User: My target is an Hha/YmoA family nucleoid-associated regulatory protein from the Klebsiella/Raoultella group: MREKAELPGRMELVRKLRRIHSKETLELVVAHMEEKLPSGQREVLRSAADHRRAELVTGQFFDRVPSYVWRYVR

The starting nanobody is: QVQLQESGGGLVQPGGSLRLSCAASGSTIKNPFLGWYRQAPGKQREPVAISLDIGDTVYAEPVKGRFTISRDNAQNKVYLQMNSLKPEDTAVYYCWLDLDDGLGDSWGQGTQVTVSS

Backbone model:
Amino acid sequence: MREKAELPGRMELVRKLRRIHSKETLELVVAHMEEKLPSGQREVLRSAADHRRAELVTGQFFDRVPSYVWRYVR
Amino acid sequence: QVQLQESGGGLVQPGGSLRLSCAASGSTIKNPFLGWYRQAPGKQREPVAISLDIGDTVYAEPVKGRFTISRDNAQNKVYLQMNSLKPEDTAVYYCWLDLDDGLGDSWGQGTQVTVSS
Repeated sequence: MREKAELPGRMELVRKLRRIHSKETLELVVAHMEEKLPSGQREVLRSAADHRRAELVTGQFFDRVPSYVWRYVR
Repeated sequence: QVQLQESGGGLVQPGGSLRLSCAASGSTIKNPFLGWYRQAPGKQREPVAISLDIGDTVYAEPVKGRFTISRDNAQNKVYLQMNSLKPEDTAVYYCWLDLDDGLGDSWGQGTQVTVSS
């Protein structure tokens, strides 16, 4: 009856964050999710957020962010 | 293609309340990312309230505790209840919707909210 929370994978989080199309909104949402998710999920969320930041700055979706892109995400 | 139409804006005194409505046509709201943005004169448009999933919302810090987003999925509407309004809340308020189709987001045309004595 009660649904048990399952830990989402990194790409599942990326797909959720793909619904957000501006950096300002992305950062607001990511900060909110960091406060609500279990502490064991924070690093996975941070990785997914970085992936999504890379997609926004380049205007492309990636399955795996190319190494050269990371210099633009900071 | 979804179209969004805002209503409920107007002139109100400080401390007053307004309820904004946004009607979505052309689709059923089943993708829960939707919300409200605002743009004050001379500033960039900013998020105000975002509904992430059923029962999960995030608010920009200046409006926490004063604004409440809600939705009526049966009528494809979303609302913003604005209480304790301040002059700094003066802006054009835009409804926003993500259709979960990867093609970008949808915006309404905006409704003016003016908080002034």

How does it sit?

Model: Numbering sequentially along each chain, binder F33 in CDR1 rests on target K16, R19 and I20. Framework Y37 and P47, with CDR2's I50, L52 and V58, cover the target helix bearing T25, L28, V29 and H32. Binder D56 hydrogen-bonds to target H32 and salt-bridges K36. In CDR3, D98 and D100 pair with target R19, while D98 and D105 meet loop residue H21. All structures and binding effects here are computed and would need checking by experiment.

User: In which direction do P32->R, F33->Y and D56->H push binding?

Model: Sharply downward, by prediction, with no reliable pose. Arginine may be repelled by target R19, which the proline grazed, and histidine gives up the charge that paired with target K36.

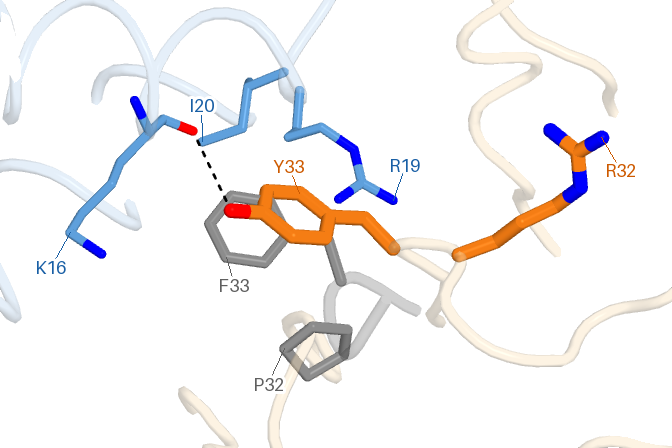
F33->Y and P32->R beside target K16, R19 and I20, with old side chains gray, new ones orange and target residues blue. Here and below, any dashes link polar atoms that lie close in one sampled model; the text goes by what most predictions agree on, which may be fewer bonds.

User: How does F33->Q with V58->I stack up against the current lead?

Model: Behind it in predicted binding, and its placement is uncertain. Glutamine replaces the ring against target I20 with a polar group, while isoleucine may crowd target L28 and H32.

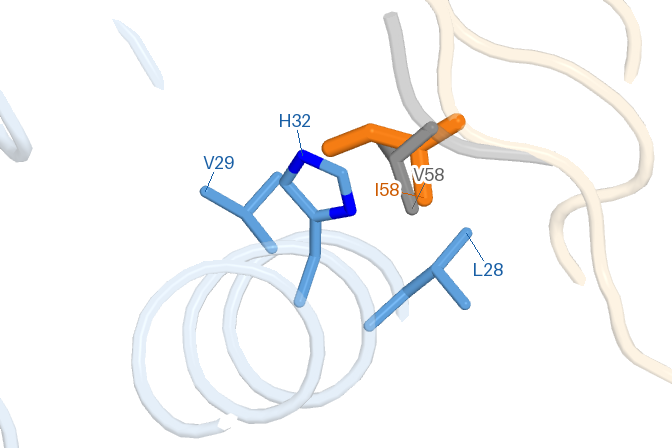
V58->I with target L28, V29 and H32.

User: After N31->L, F33->Y and V58->F, does the binder attach better?

Model: No, it is predicted to attach far less well. No dependable pose emerges, but phenylalanine may be too bulky for valine's place against target L28 and H32.

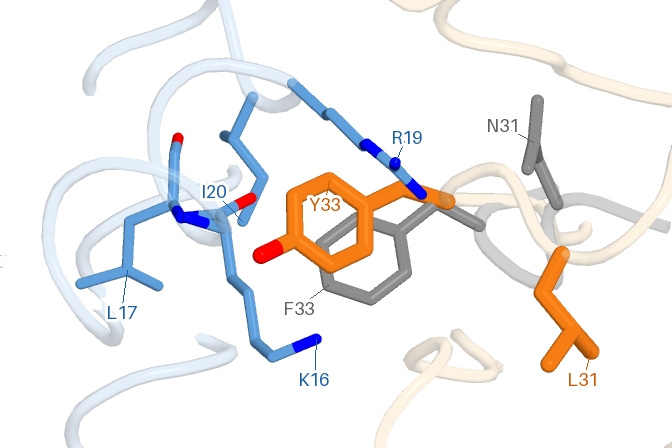
F33->Y and N31->L near target K16, L17, R19 and I20.

User: How does binding shift, if at all, with L52->G, Y59->R and D98->A?

Model: Predicted binding falls steeply, leaving the pose unresolved. Glycine removes the side chain covering target V29, alanine cannot salt-bridge R19, and arginine puts charge near L28. Their shares cannot be separated.

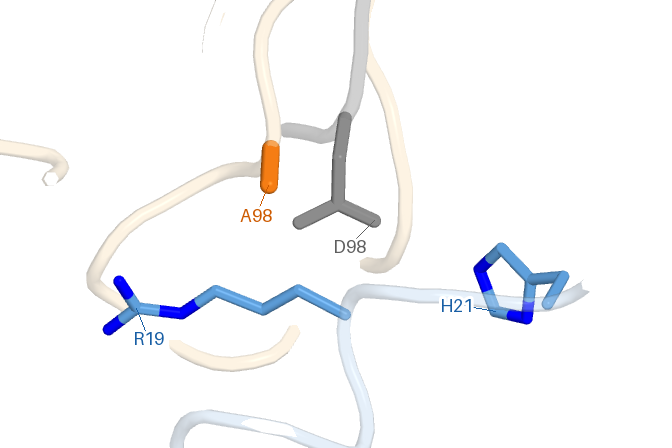
D98->A beside target R19 and H21.

User: Which way do L52->P, D100->G and D105->L move binding?

Model: Far downward in the prediction, without a settled pose. Proline may distort CDR2 at target V29, and CDR3 loses acids that met target R19 and H21.

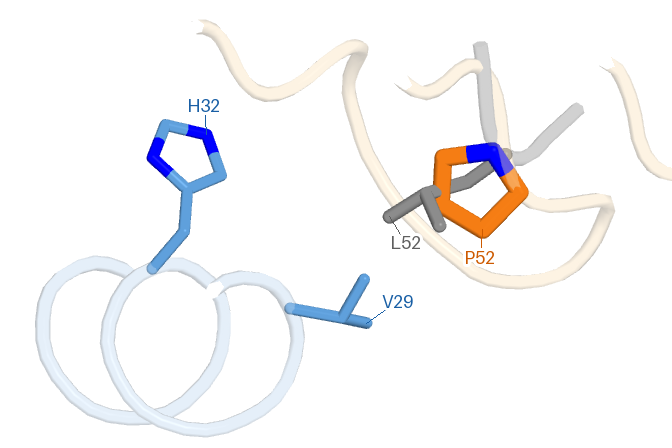
L52->P with target V29 and H32.

User: How does F33->M with D105->S compare with the current lead?

Model: Roughly level in predicted binding. Methionine, flexible but still hydrophobic, keeps target R19 and I20 while losing K16, and serine only grazes H21. A new backbone hydrogen bond between binder N31 and target R19 may compensate.

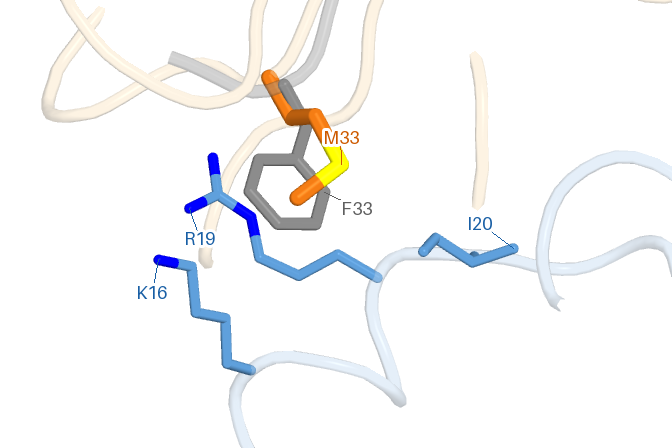
F33->M beside target K16, R19 and I20.

User: Does the binder hold on better after N31->Q, F33->E and D56->S?

Model: No, the expected hold is much weaker and the pose unclear. Although target K16 and R19 are positive, glutamate probably replaces hydrophobic packing poorly. Serine also forfeits the salt bridge to target K36.

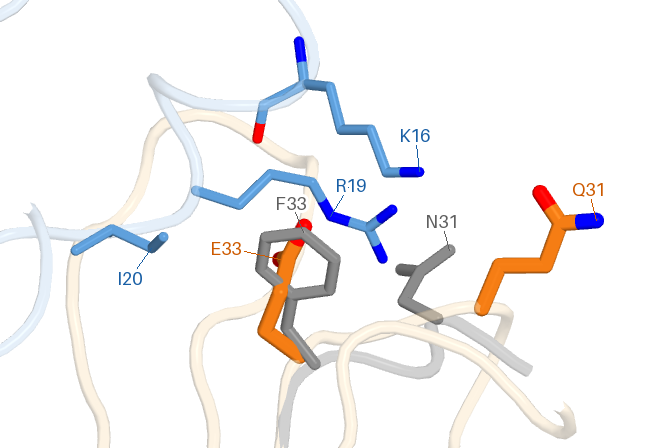
F33->E and N31->Q, laid onto the earlier design's pose, with target K16, R19 and I20.

User: Is there any shift with F33->Y and V58->W?

Model: A large predicted drop, with no trustworthy pose. Tryptophan may overfill the space at target L28 and H32. Tyrosine's hydroxyl could also sit badly near target I20, but that mutation has never appeared alone.

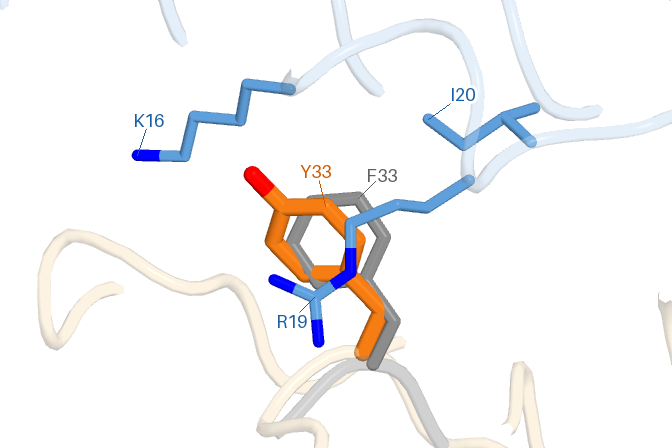
F33->Y, laid onto the earlier design's pose, with target K16, R19 and I20.

User: Where do L52->H and D98->Q send binding?

Model: Steeply downward, as modelled, with placement uncertain. Histidine is a more polar partner for target V29 than leucine, and glutamine lacks the charge that paired with target R19.

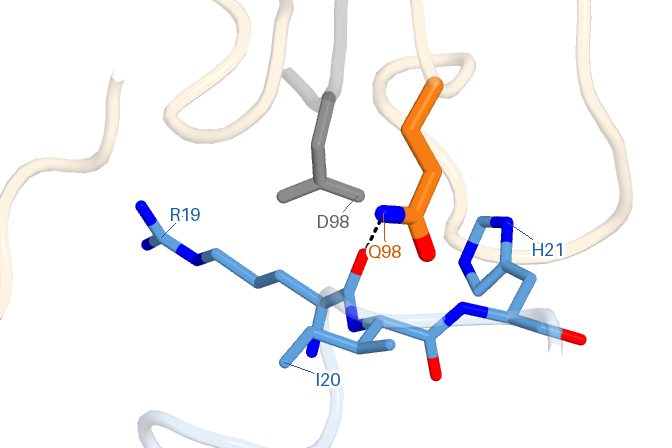
D98->Q near target R19, I20 and H21.

User: How does the variant with P32->A, D53->L and D100->S measure up?

Model: Far behind the current lead in predicted binding, without a convincing pose. Serine removes a salt bridge to target R19. Binder P32 and D53 had little steady contact, so they may matter through loop shape.

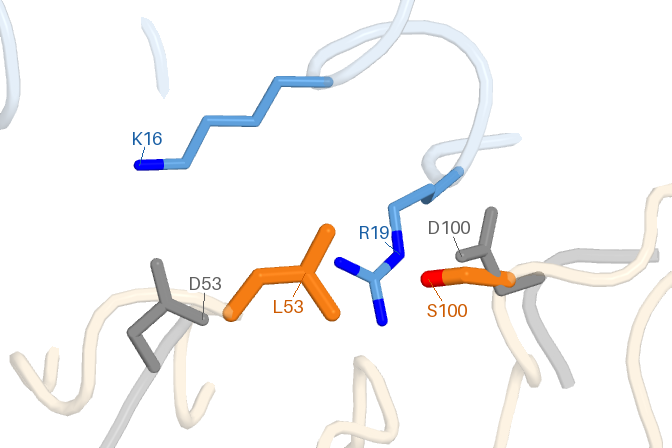
D100->S and D53->L, laid onto the earlier design's pose, with target K16 and R19.

User: After F33->W and D105->E, is attachment better?

Model: Yes, it is predicted to be better, and this becomes the current lead. Tryptophan covers the same target K16, R19 and I20, plausibly with more hydrophobic surface, and glutamate stays against H21. Binder N31 gains a backbone hydrogen bond to target R19, though binder I50 loses its packing with T25. Either mutation could be responsible.

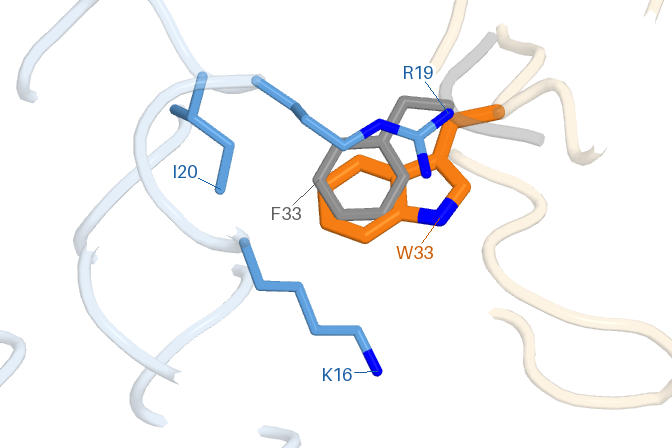
F33->W with target K16, R19 and I20.

User: How does binding shift with N31->D and L52->R?

Model: The prediction shifts far downward, with no clear pose. Binder N31 bonded to target R19 through the backbone, which aspartate could preserve, so the likelier problem is arginine's charge against hydrophobic target V29.

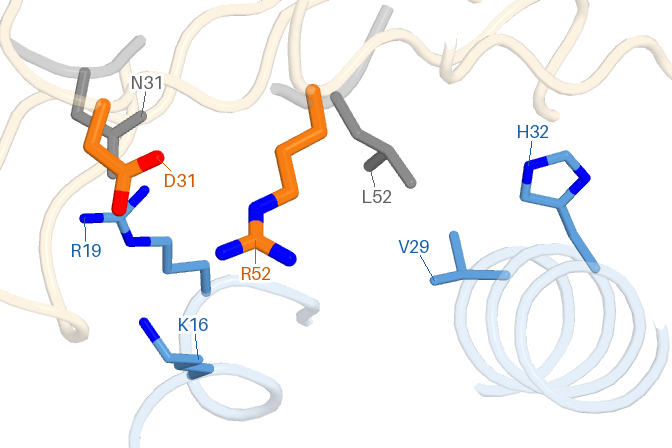
L52->R and N31->D with target K16, R19, V29 and H32.

User: In which direction do D56->N and D98->V push binding?

Model: Nowhere; predicted binding stays about level. Asparagine keeps the hydrogen bond to target H32 but loses the K36 salt bridge. Valine still touches target R19, but the polar bonds to R19 and H21 go, as does binder D100's salt bridge. Binder W33 now reaches target V29 and M33, so packing may offset the lost charge pairs.

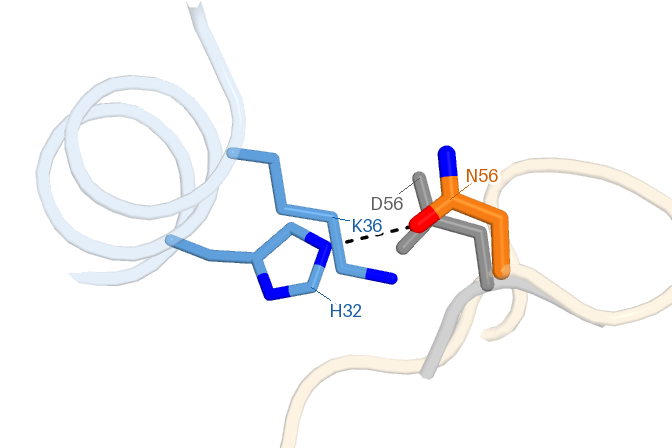
D56->N beside target H32 and K36.

User: How do D98->G, G102->L and L103->D stack up against the current lead?

Model: Ahead in predicted binding, so all three are kept. Glycine gives up the bonds to target R19 and H21, but binder L102 now packs against F61 in a target loop, and binder W33 reaches target V29 and M33. Binder position 103 makes no lasting contact either way. The added hydrophobic contact plausibly outweighs the lost salt bridge.

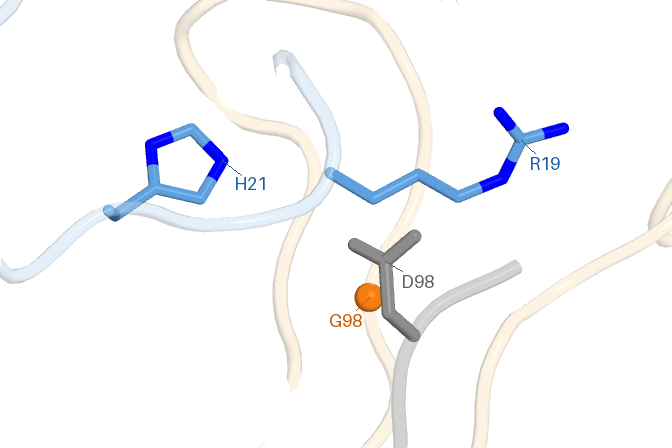
D98->G with target R19 and H21.

User: Does the binder attach better after I50->T and G98->R?

Model: No, far less well by prediction, and the pose is unresolved. Threonine offers less hydrophobic surface to target T25, while arginine brings bulk and like charge toward target R19.

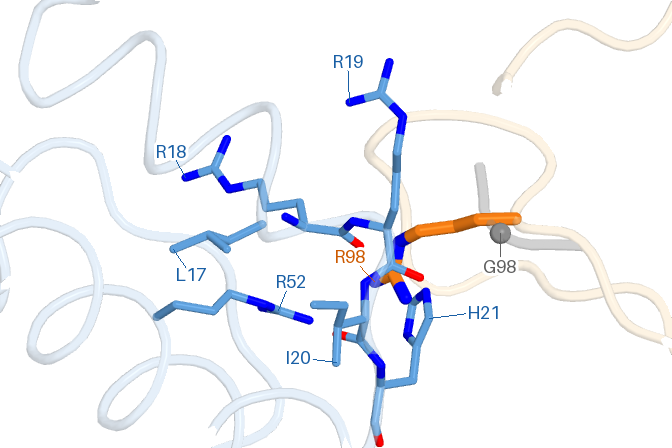
G98->R, laid onto the earlier design's pose, with target L17, R18, R19, I20, H21 and R52.

User: What shift, if any, follows D56->P, L99->D and D101->N?

Model: A downward one in predicted binding. Proline touches target H32, M33 and K36 but loses the hydrogen bond and salt bridge. The CDR3 mutations lose light contacts with target R18, H21 and F61. New packing by binder W33 and I54 apparently does not compensate.

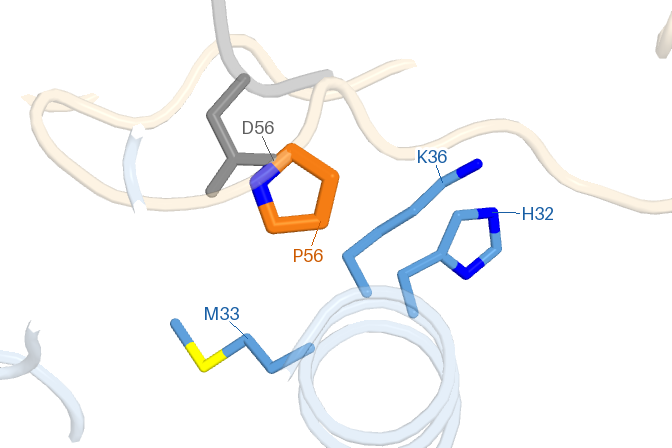
D56->P with target H32, M33 and K36, the old binder laid onto the new pose.

User: Which way do N31->D, I50->P and G104->N take binding?

Model: Far downward, as computed, with no reliable placement. Proline may disrupt the strand facing target T25, and asparagine restricts CDR3 near target H21. N31->D has now appeared in two steep drops, so it too is suspect.

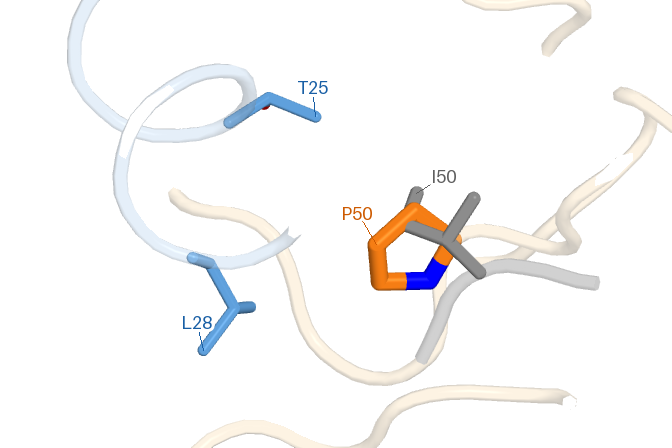
I50->P beside target T25 and L28.

User: How does L34->A with L99->I compare with the current lead?

Model: Ahead in predicted binding, and both are carried forward. Binder L99 only brushed target R18, R19 and H21; now I99 and G104 both make backbone hydrogen bonds to H21. Position 34 in CDR1 has no steady target contact before or after, so the pair may act by repositioning CDR3.

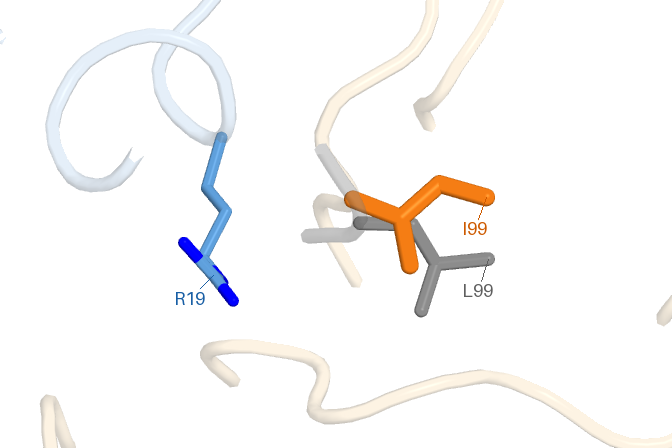
L99->I near target R19.

User: After L52->Y and D53->N, does it attach better?

Model: No, it is predicted to attach less well. Tyrosine keeps target V29, adds H32 and M33, and hydrogen-bonds to H32. However, asparagine loses the salt bridge D53 now makes with target K16, and binder D56 and I99 lose their hydrogen bonds to target H32 and H21. The larger ring may nudge the interface out of position.

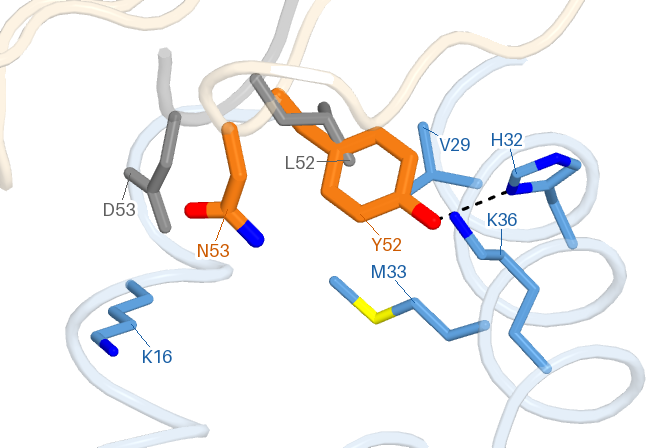
L52->Y and D53->N with target K16, V29, H32, M33 and K36.

User: Which design comes out best overall?

Model: The one carrying F33->W, L34->A, D98->G, L99->I, G102->L, L103->D and D105->E. It has a confidently modelled interface and far better predicted binding than the start: QVQLQESGGGLVQPGGSLRLSCAASGSTIKNPWAGWYRQAPGKQREPVAISLDIGDTVYAEPVKGRFTISRDNAQNKVYLQMNSLKPEDTAVYYCWLGIDDLDGESWGQGTQVTVSS

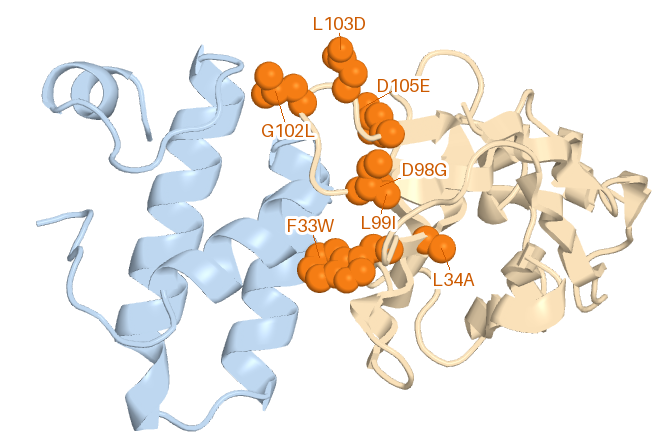
The whole final complex, target pale blue and binder pale orange, with side chains that differ from the start as orange spheres.

User: What does this target want from a binder?

Model: The predictions favor a hydrophobic center. That means a large side chain at binder 33, best seen with tryptophan, against target K16, R19, I20 and M33. Binder I50, L52 and V58 supply moderate aliphatic cover for target T25, V29, L28 and H32, supported by framework Y37 and P47.

Around that center, they favor acids at binder 53 and 56 for target K16 and K36, though asparagine at 56 is tolerated in one combination. CDR3 does best with glycine at 98, backbone hydrogen bonds from 99 and 104 to target H21, and leucine at 102 against target Q60 and F61.

They disfavor polar replacements or tyrosine at binder 33, any tested replacement of L52, large rings at 58, proline in CDR2 and arginine near target R19. Because mutations always come in groups, these preferences remain inferences.